# Editing a minibinder against an archaeal DUF296 protein

The starting design is an 80-residue minibinder that pairs its single strand with a strand of its target, a DUF296 domain-containing protein from a Candidatus Diapherotrites archaeon. Its first and third helices rest against a target helix.

Target sequence: MVKKNNRSSVIKTGGIMEELHSRICGEKAIEQVLTIQLEDDDDILECLKKAMRESGIEKGKIIEVRGFWKEGMMNYFLKNQYKSRKTLGIEKITAGSGKFAKEGNDFIGDLHIVTKIGNQLLNGSLLEGKTSGELSIKVKFCRFLEAKTQKTGDSLNSFSP

Starting binder: NIKNLQIENLGPSKETQQNFKEAVETLKKLAKDKELKKELQKIYDEFMKAAEKGESEEALKSLEKELLKVMEKVLKEAAQ

Folding the sequences together gives this model.
């Protein structure tokens, strides 16, 4: 008679226990929104990156850009070509999007805006520019809870899908 | 200098909510005791309410501890 081992029963229960424990005790995240109010004549990209760094953001999704900008340039895609356009004066931004991720001491990504310059309504990447008066940016990001022994938010899994 | 930074909570991430839901569903299937099933449903309902309100990290950790306690009871029941 072969000695019957309870291993298969224990392994089956143990496998479920490990899976359940991982789902219950695994890394958890809270979604948050950072609202950034820029001052007049601020460099938009530099202030955005500074705000994300100061807030401990590893990866951020731009969900709103609203305000006025000047002394700037953007790229946009039209008729299968990338084109550049400079601001003519003070221009209004009505929407924004984009993604940024921390890479070393910097943030890599694109800030996309919707703005009207002259008679053109443009949607494209802001390459450089300054605020004129008030400008606000909203960044959605994940904050991880109980990040054990991880030194920073250098983890590539810091965002929800 | 940036004039103002404000942070607003939206609640647990979609992945966090899904993991909690799947754990509760699995435990409800394993549980034999009706009272354990009711307790699991109560924990789930409280989690979804907290998630809807965007409640604090502390509230979510409290619900995790409750779920772990019930999990131990369910698995002990299943081993018998």
């Amino acid at each position: 008679m072969v000695k019957k081992n309870n291993r298969s029963s224990v392994i089956k229960t143990g496998g479920i226990m490990e899976e359940l424990h991982s789902r219950i005790c695994g890394e958890k995240a809270i979604e948050q929104v950072l609202t950034i109010q820029l001052e007049d004549d601020d460099d938009i990209l530099e202030c955005l990156k500074k705000a994300m760094r100061e807030s401990g953001i590893e990866k951020g999704k731009i969900i709103e850009v609203r305000g006025f900008w000047k002394e700037g340039m953007m790229n946009y895609f039209l008729k299968n070509q990338y084109k550049s356009r400079k601001t003519l004066g003070i221009e209004k931004i009505t929407a924004g999007s984009g993604k940024f991720a921390k890479e070393g001491n910097d943030f890599i990504g694109d800030l996309h805006i919707v703005t009207k310059i002259g008679n053109q309504l443009l949607n494209g990447s802001l390459l450089e520019g300054k605020t004129s008066g008030e400008l606000s940016i909203k960044v959605k990001f994940c904050r991880f809870l109980e990040a054990k022994t991880q030194k920073t938010g250098d983890s590539l899994n810091s965002f929800s899908p | 200098n940036i004039k103002n930074l404000q942070i607003e909570n939206l609640g647990p991430s979609k992945e966090t909510q899904q993991n909690f839901k799947e754990a509760v569903e699995t435990l409800k299937k394993l549980a034999k005791d009706k009272e354990l099933k009711k307790e699991l449903q109560k924990i789930y309902d409280e989690f979804m309410k907290a998630a809807e309100k965007g409640e604090s990290e502390e509230a979510l950790k409290s619900l995790e501890k409750e779920l772990l306690k019930v999990m131990e009871k369910v698995l002990k029941e299943a081993a018998q």

Backbone hydrogen bonds join the binder strand to target Glu31, Val33, Thr35 and Gln37. The binder helices cover target Met17, Leu20 and Ile24, with salt bridges to target Arg23 and Lys28. All structures and binding outcomes here come from computation rather than measurement.

## 1. What does S13H/T16I do?

Predicted binding is greatly reduced. Binder His13 keeps the backbone bond to target Ala29 and adds contact with target Glu31 and Cys142. However, binder Ile16 lacks the hydroxyl through which threonine bonded to that alanine's backbone, a loss that may outweigh the extra packing.

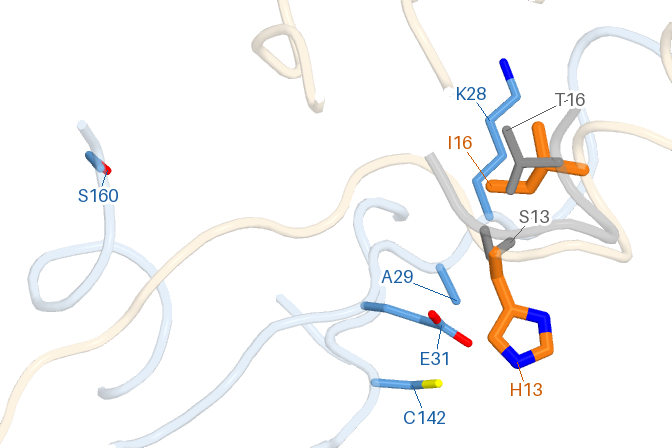
S13H/T16I near target Lys28, Ala29, Glu31 and Cys142, with old side chains gray, new ones orange and target residues blue. Here and below, any dashes link polar atoms that lie close in one sampled model; the text counts only contacts that most of the models share.

## 2. How does K3R/G11F fare?

The calculation strongly disfavors it, and neither new residue can be placed reliably. Binder Gly11 made a backbone bond to target Glu31, so a bulky ring might disrupt strand pairing, though that remains a guess.

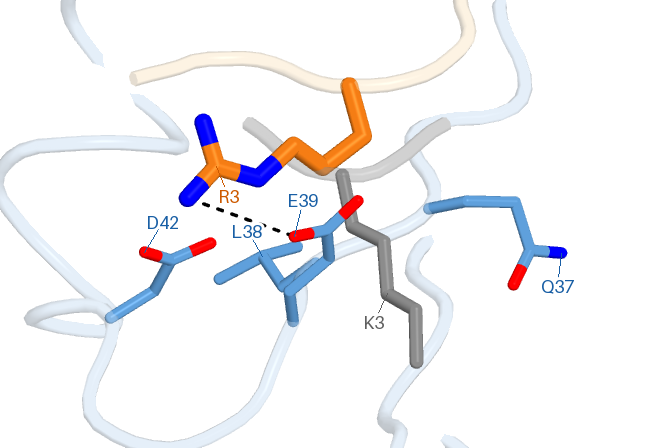
K3R beside target Gln37, Glu39 and Asp42.

## 3. What follows from K3R/E57R?

Predicted binding is weaker. Binder Arg3 gains a salt bridge to target Glu39, while binder Arg57 retains contact with target Leu145. These contacts do not explain the loss, although a positive charge near target Arg143 may be costly.

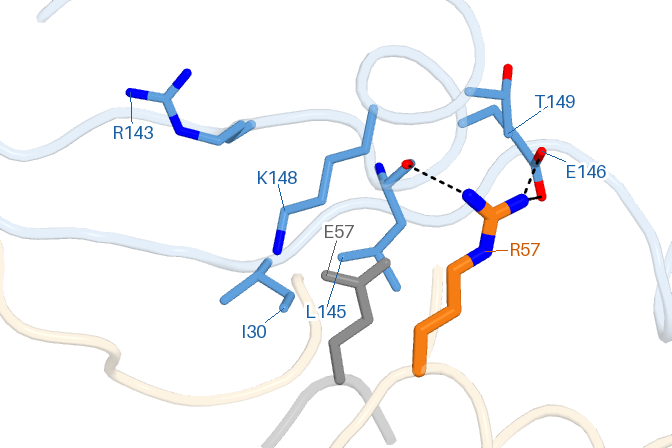
E57R with target Ile30, Arg143 and Leu145.

## 4. What is the effect of N1S/M71L?

Predicted binding is improved, making this variant the best design so far. Where asparagine only grazed the target, binder Ser1 hydrogen-bonds to target Glu39 and, through its backbone, Asp42. Binder residue 71 shifts from target Leu20 to Ile24. Either the anchored terminus or the rearranged packing could be responsible.

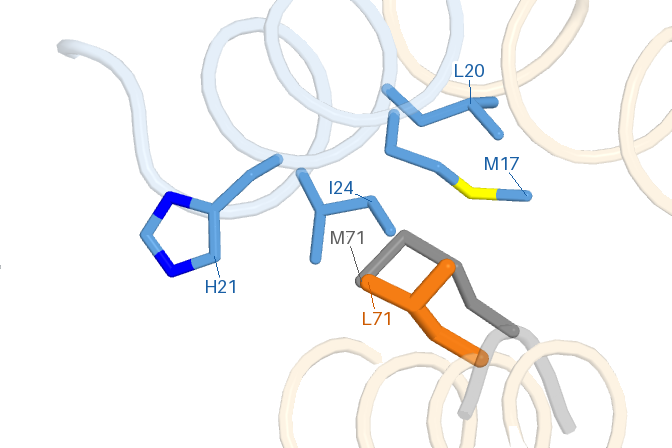
M71L among target Met17, Leu20, His21 and Ile24.

## 5. With N1S/M71L in place, what does Q6E/N9W do?

It brings a large predicted loss. Binder Glu6 preserves the backbone bond to target Thr35, but binder Trp9 trades a hydrogen bond with target Gln32 for contact with Ile30. A small polar side chain may suit this spot better.

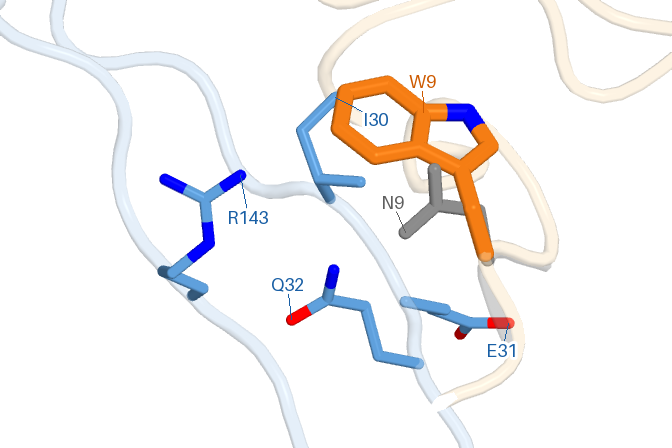
N9W near target Ile30, Glu31 and Gln32.

## 6. How does N9Y/L71F compare?

The pair is computed to be unfavorable. Binder Phe71 reaches target Met17, Leu20, His21 and Ile24, yet binder Tyr9, like tryptophan, gives up the bond to target Gln32. That shared loss suggests the asparagine matters, though neither variant isolates it.

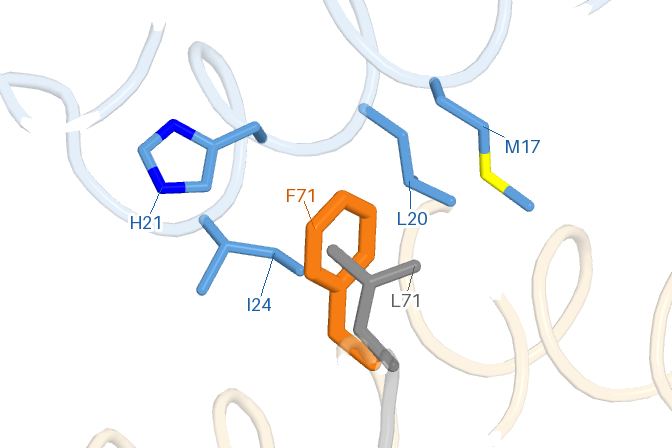
L71F against target Met17, Leu20, His21 and Ile24.

## 7. What happens with F20Y/A78L?

There is a predicted gain, and both edits join the best design so far. Binder Phe20 had no consistent target contact, whereas tyrosine lies against target Ile24 and Lys28 and hydrogen-bonds to the isoleucine's backbone. Binder Leu78 only brushes target Thr13. The added hydroxyl is a plausible explanation, but the edits are not tested separately.

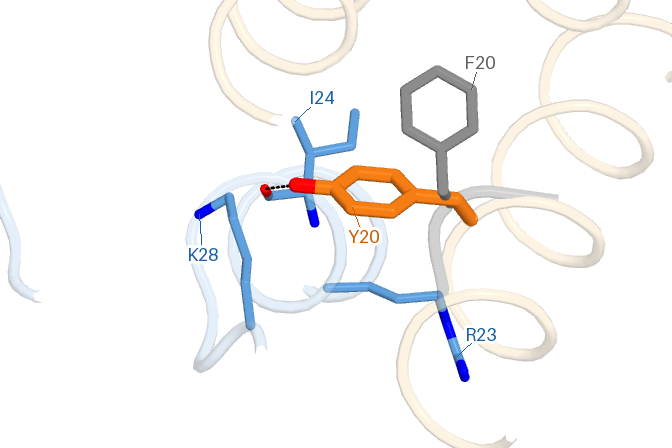
F20Y beside target Arg23, Ile24 and Lys28.

## 8. On this new base, what does S1T/N19F do?

Predicted binding is reduced. Binder Thr1 reproduces serine's bonds to target Glu39 and Asp42. Binder Phe19 cannot replace asparagine's hydrogen bond to target Arg23 and hardly meets that residue, which may account for the decline.

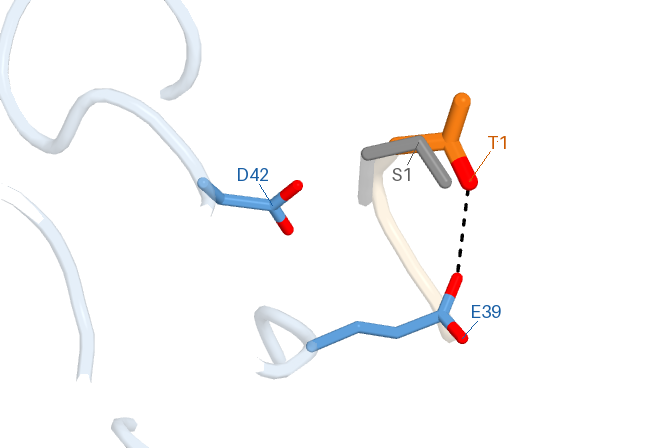
S1T with target Glu39 and Asp42.

## 9. What comes of E22K/A23G?

The calculation disfavors it. Binder Lys22 replaces a salt bridge to target Arg23 with a close approach of like charges. Binder Gly23 loses most of alanine's contact with that arginine, and glycine may also loosen the helix.

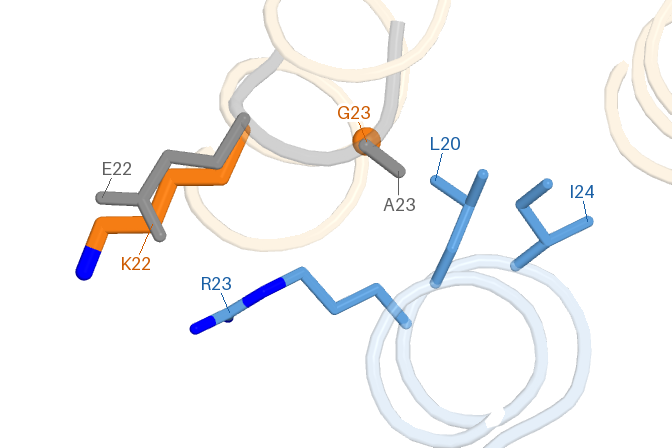
E22K/A23G near target Leu20, Arg23 and Ile24.

## 10. How does I7L/L27Y turn out?

Predicted binding is much weaker. Binder Leu7 adds target Phe141 to its contacts, and binder Tyr27 still meets target Leu20. Elsewhere, binder Tyr20 loses its bond to target Ile24, so the altered shapes may displace the helices.

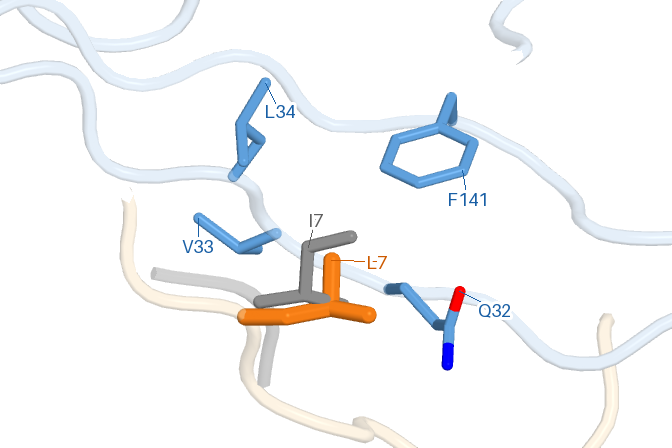
I7L among target Gln32, Leu34 and Phe141.

## 11. What does Q6G/E57D change?

The result is a predicted loss. Both positions keep their partners: target Thr35 for binder Gly6, and target Arg143 and Leu145 for binder Asp57. However, binder Lys3 loses contact with target Gln37 and a salt bridge to Glu134, perhaps because glycine makes the strand more flexible.

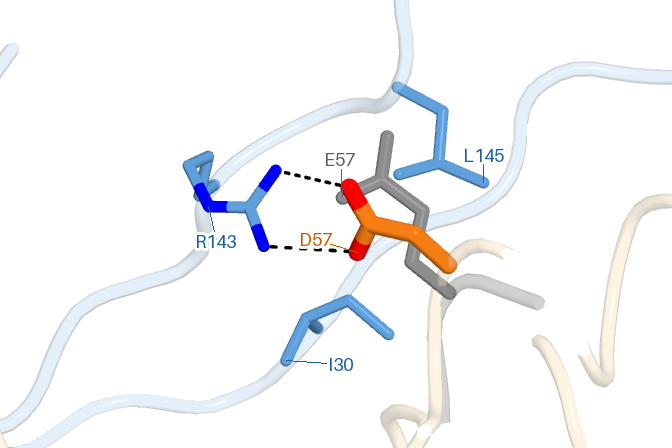
E57D beside target Ile30, Arg143 and Leu145.

## 12. What about E22K/E57K?

This variant is computed to be highly unfavorable. Binder Glu22 and Glu57 formed salt bridges with target Arg23 and Arg143, respectively. The lysines erase both, and repulsion from target Arg23 probably adds to the cost.

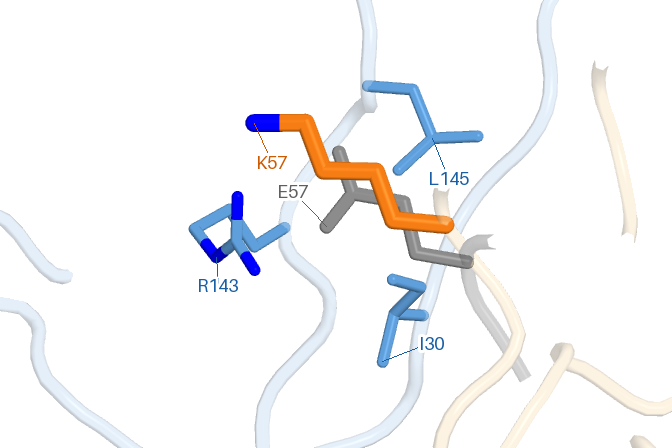
E57K near target Ile30, Arg143 and Leu145.

## 13. Where does L10F/L78H lead?

Predicted binding is essentially unchanged, and the edits are not kept. Binder Phe10 holds target Glu31 and Val33 but loses Lys140, while binder His78 gains target Met17. These changes may cancel, or each may matter little.

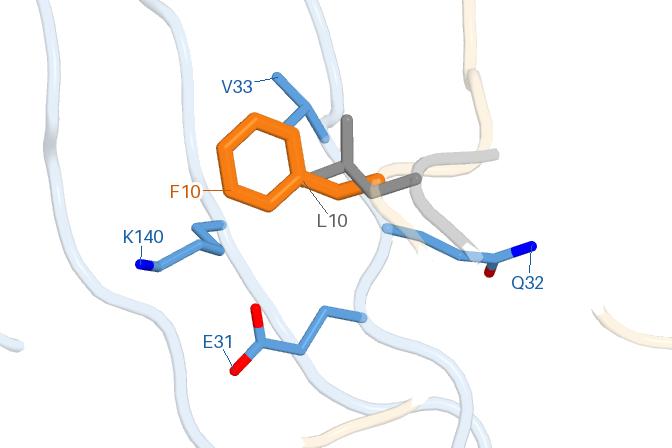
L10F with target Glu31, Val33 and Lys140.

## 14. What results from K3R/P12A?

A large predicted loss follows. Binder Arg3 keeps lysine's contacts, and binder Pro12 had only skimmed the target. Binder Ser1 loses its bond to target Glu39, but the contacts explain little else. Proline's rigidity may help shape the loop after the strand.

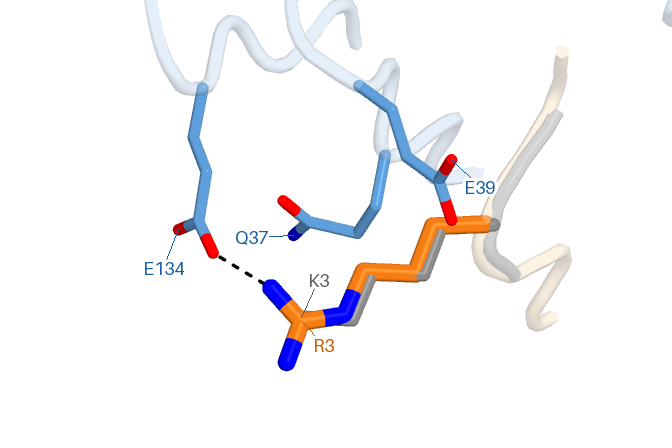
K3R near target Gln37, Glu39 and Glu134.

## 15. How does Y44F/L71M perform?

It is strongly disfavored by the calculation. Binder residue 44 has no lasting target contact in either form. Binder Leu71, which in the best design so far meets target Met17, Leu20 and His21, gives way to methionine resting on target Ile24. Binder Tyr20 also loses its bond to the target backbone, suggesting a helix shift that either edit could cause.

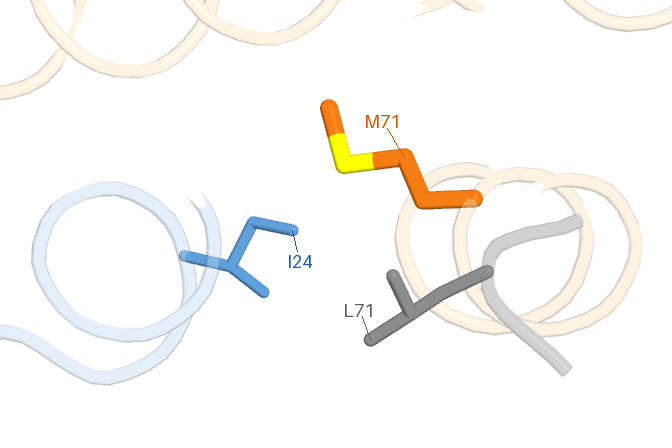
L71M beside target Ile24, with the old binder overlaid on the new pose.

## 16. What does L5Y/E57F bring?

Predicted binding is sharply reduced. Binder Tyr5 gains a hydrogen bond to target Glu54, but binder Phe57 exchanges the salt bridge with target Arg143 for broader packing. Binder Tyr20 also lets go of target Ile24. The added contacts apparently cannot offset these losses.

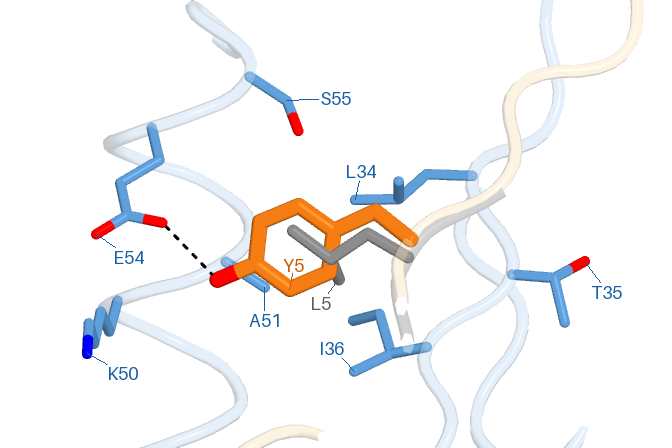
L5Y among target Leu34, Ile36, Ala51 and Glu54.

## 17. What is the outcome of K3R/A23I?

Predicted binding is stronger, and both edits are kept. Binder Ala23 touched only target Arg23, while isoleucine also reaches the hydrophobic Leu20 and Ile24. Binder Arg3 retains the backbone bond to target Gln37 but loses the salt bridge to Glu134. Fuller helix packing seems a likely reason for the gain, though neither edit is tested alone.

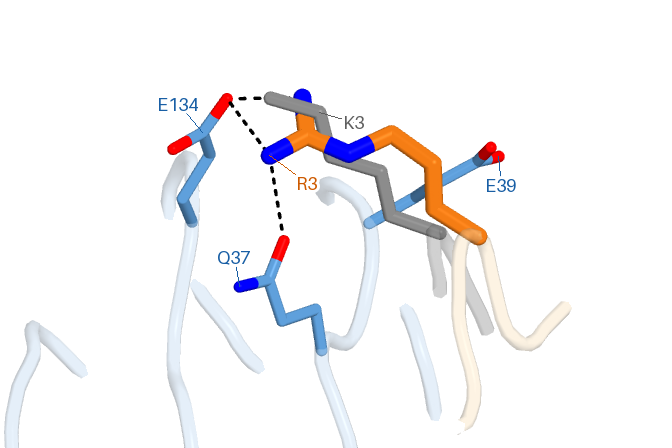
K3R with target Gln37, Glu39 and Glu134.

## What this target wants from a binder

The best design overall carries N1S/K3R/F20Y/A23I/M71L/A78L. Its interface is confidently modelled, and its predicted binding is much stronger than that of the starting design.

Final binder: SIRNLQIENLGPSKETQQNYKEIVETLKKLAKDKELKKELQKIYDEFMKAAEKGESEEALKSLEKELLKVLEKVLKELAQ

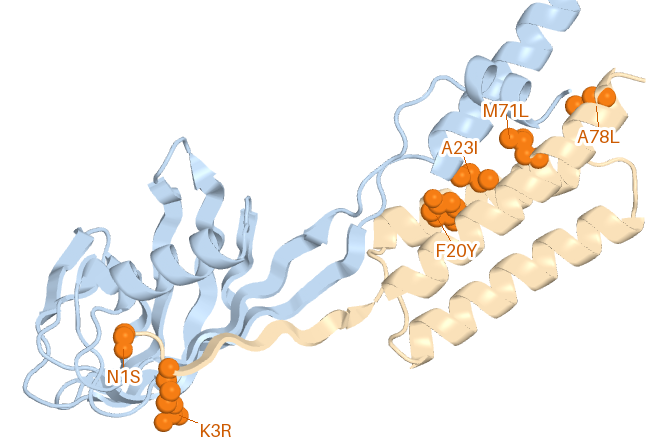
The final complex, with the target pale blue, the binder pale orange and side chains that differ from the start as orange spheres.

Because the edits come in pairs, preferences at single positions are inferences. The predictions favor a binder strand paired along target Glu31 to Gln37, with binder Gly11 and Pro12 preserved at its end. They also favor aliphatic side chains at binder positions 23, 27 and 71 over the target's Met17, Leu20 and Ile24 patch.

Around that patch and along the strand, the predictions prefer hydrogen-bonding groups at binder Ser1, Asn9, Thr16, Asn19 and Tyr20, and glutamates at binder positions 22 and 57 facing target Arg23 and Arg143. They argue against reversing those charges, introducing glycine into the strand or first helix, and trading a polar bond for bulk alone.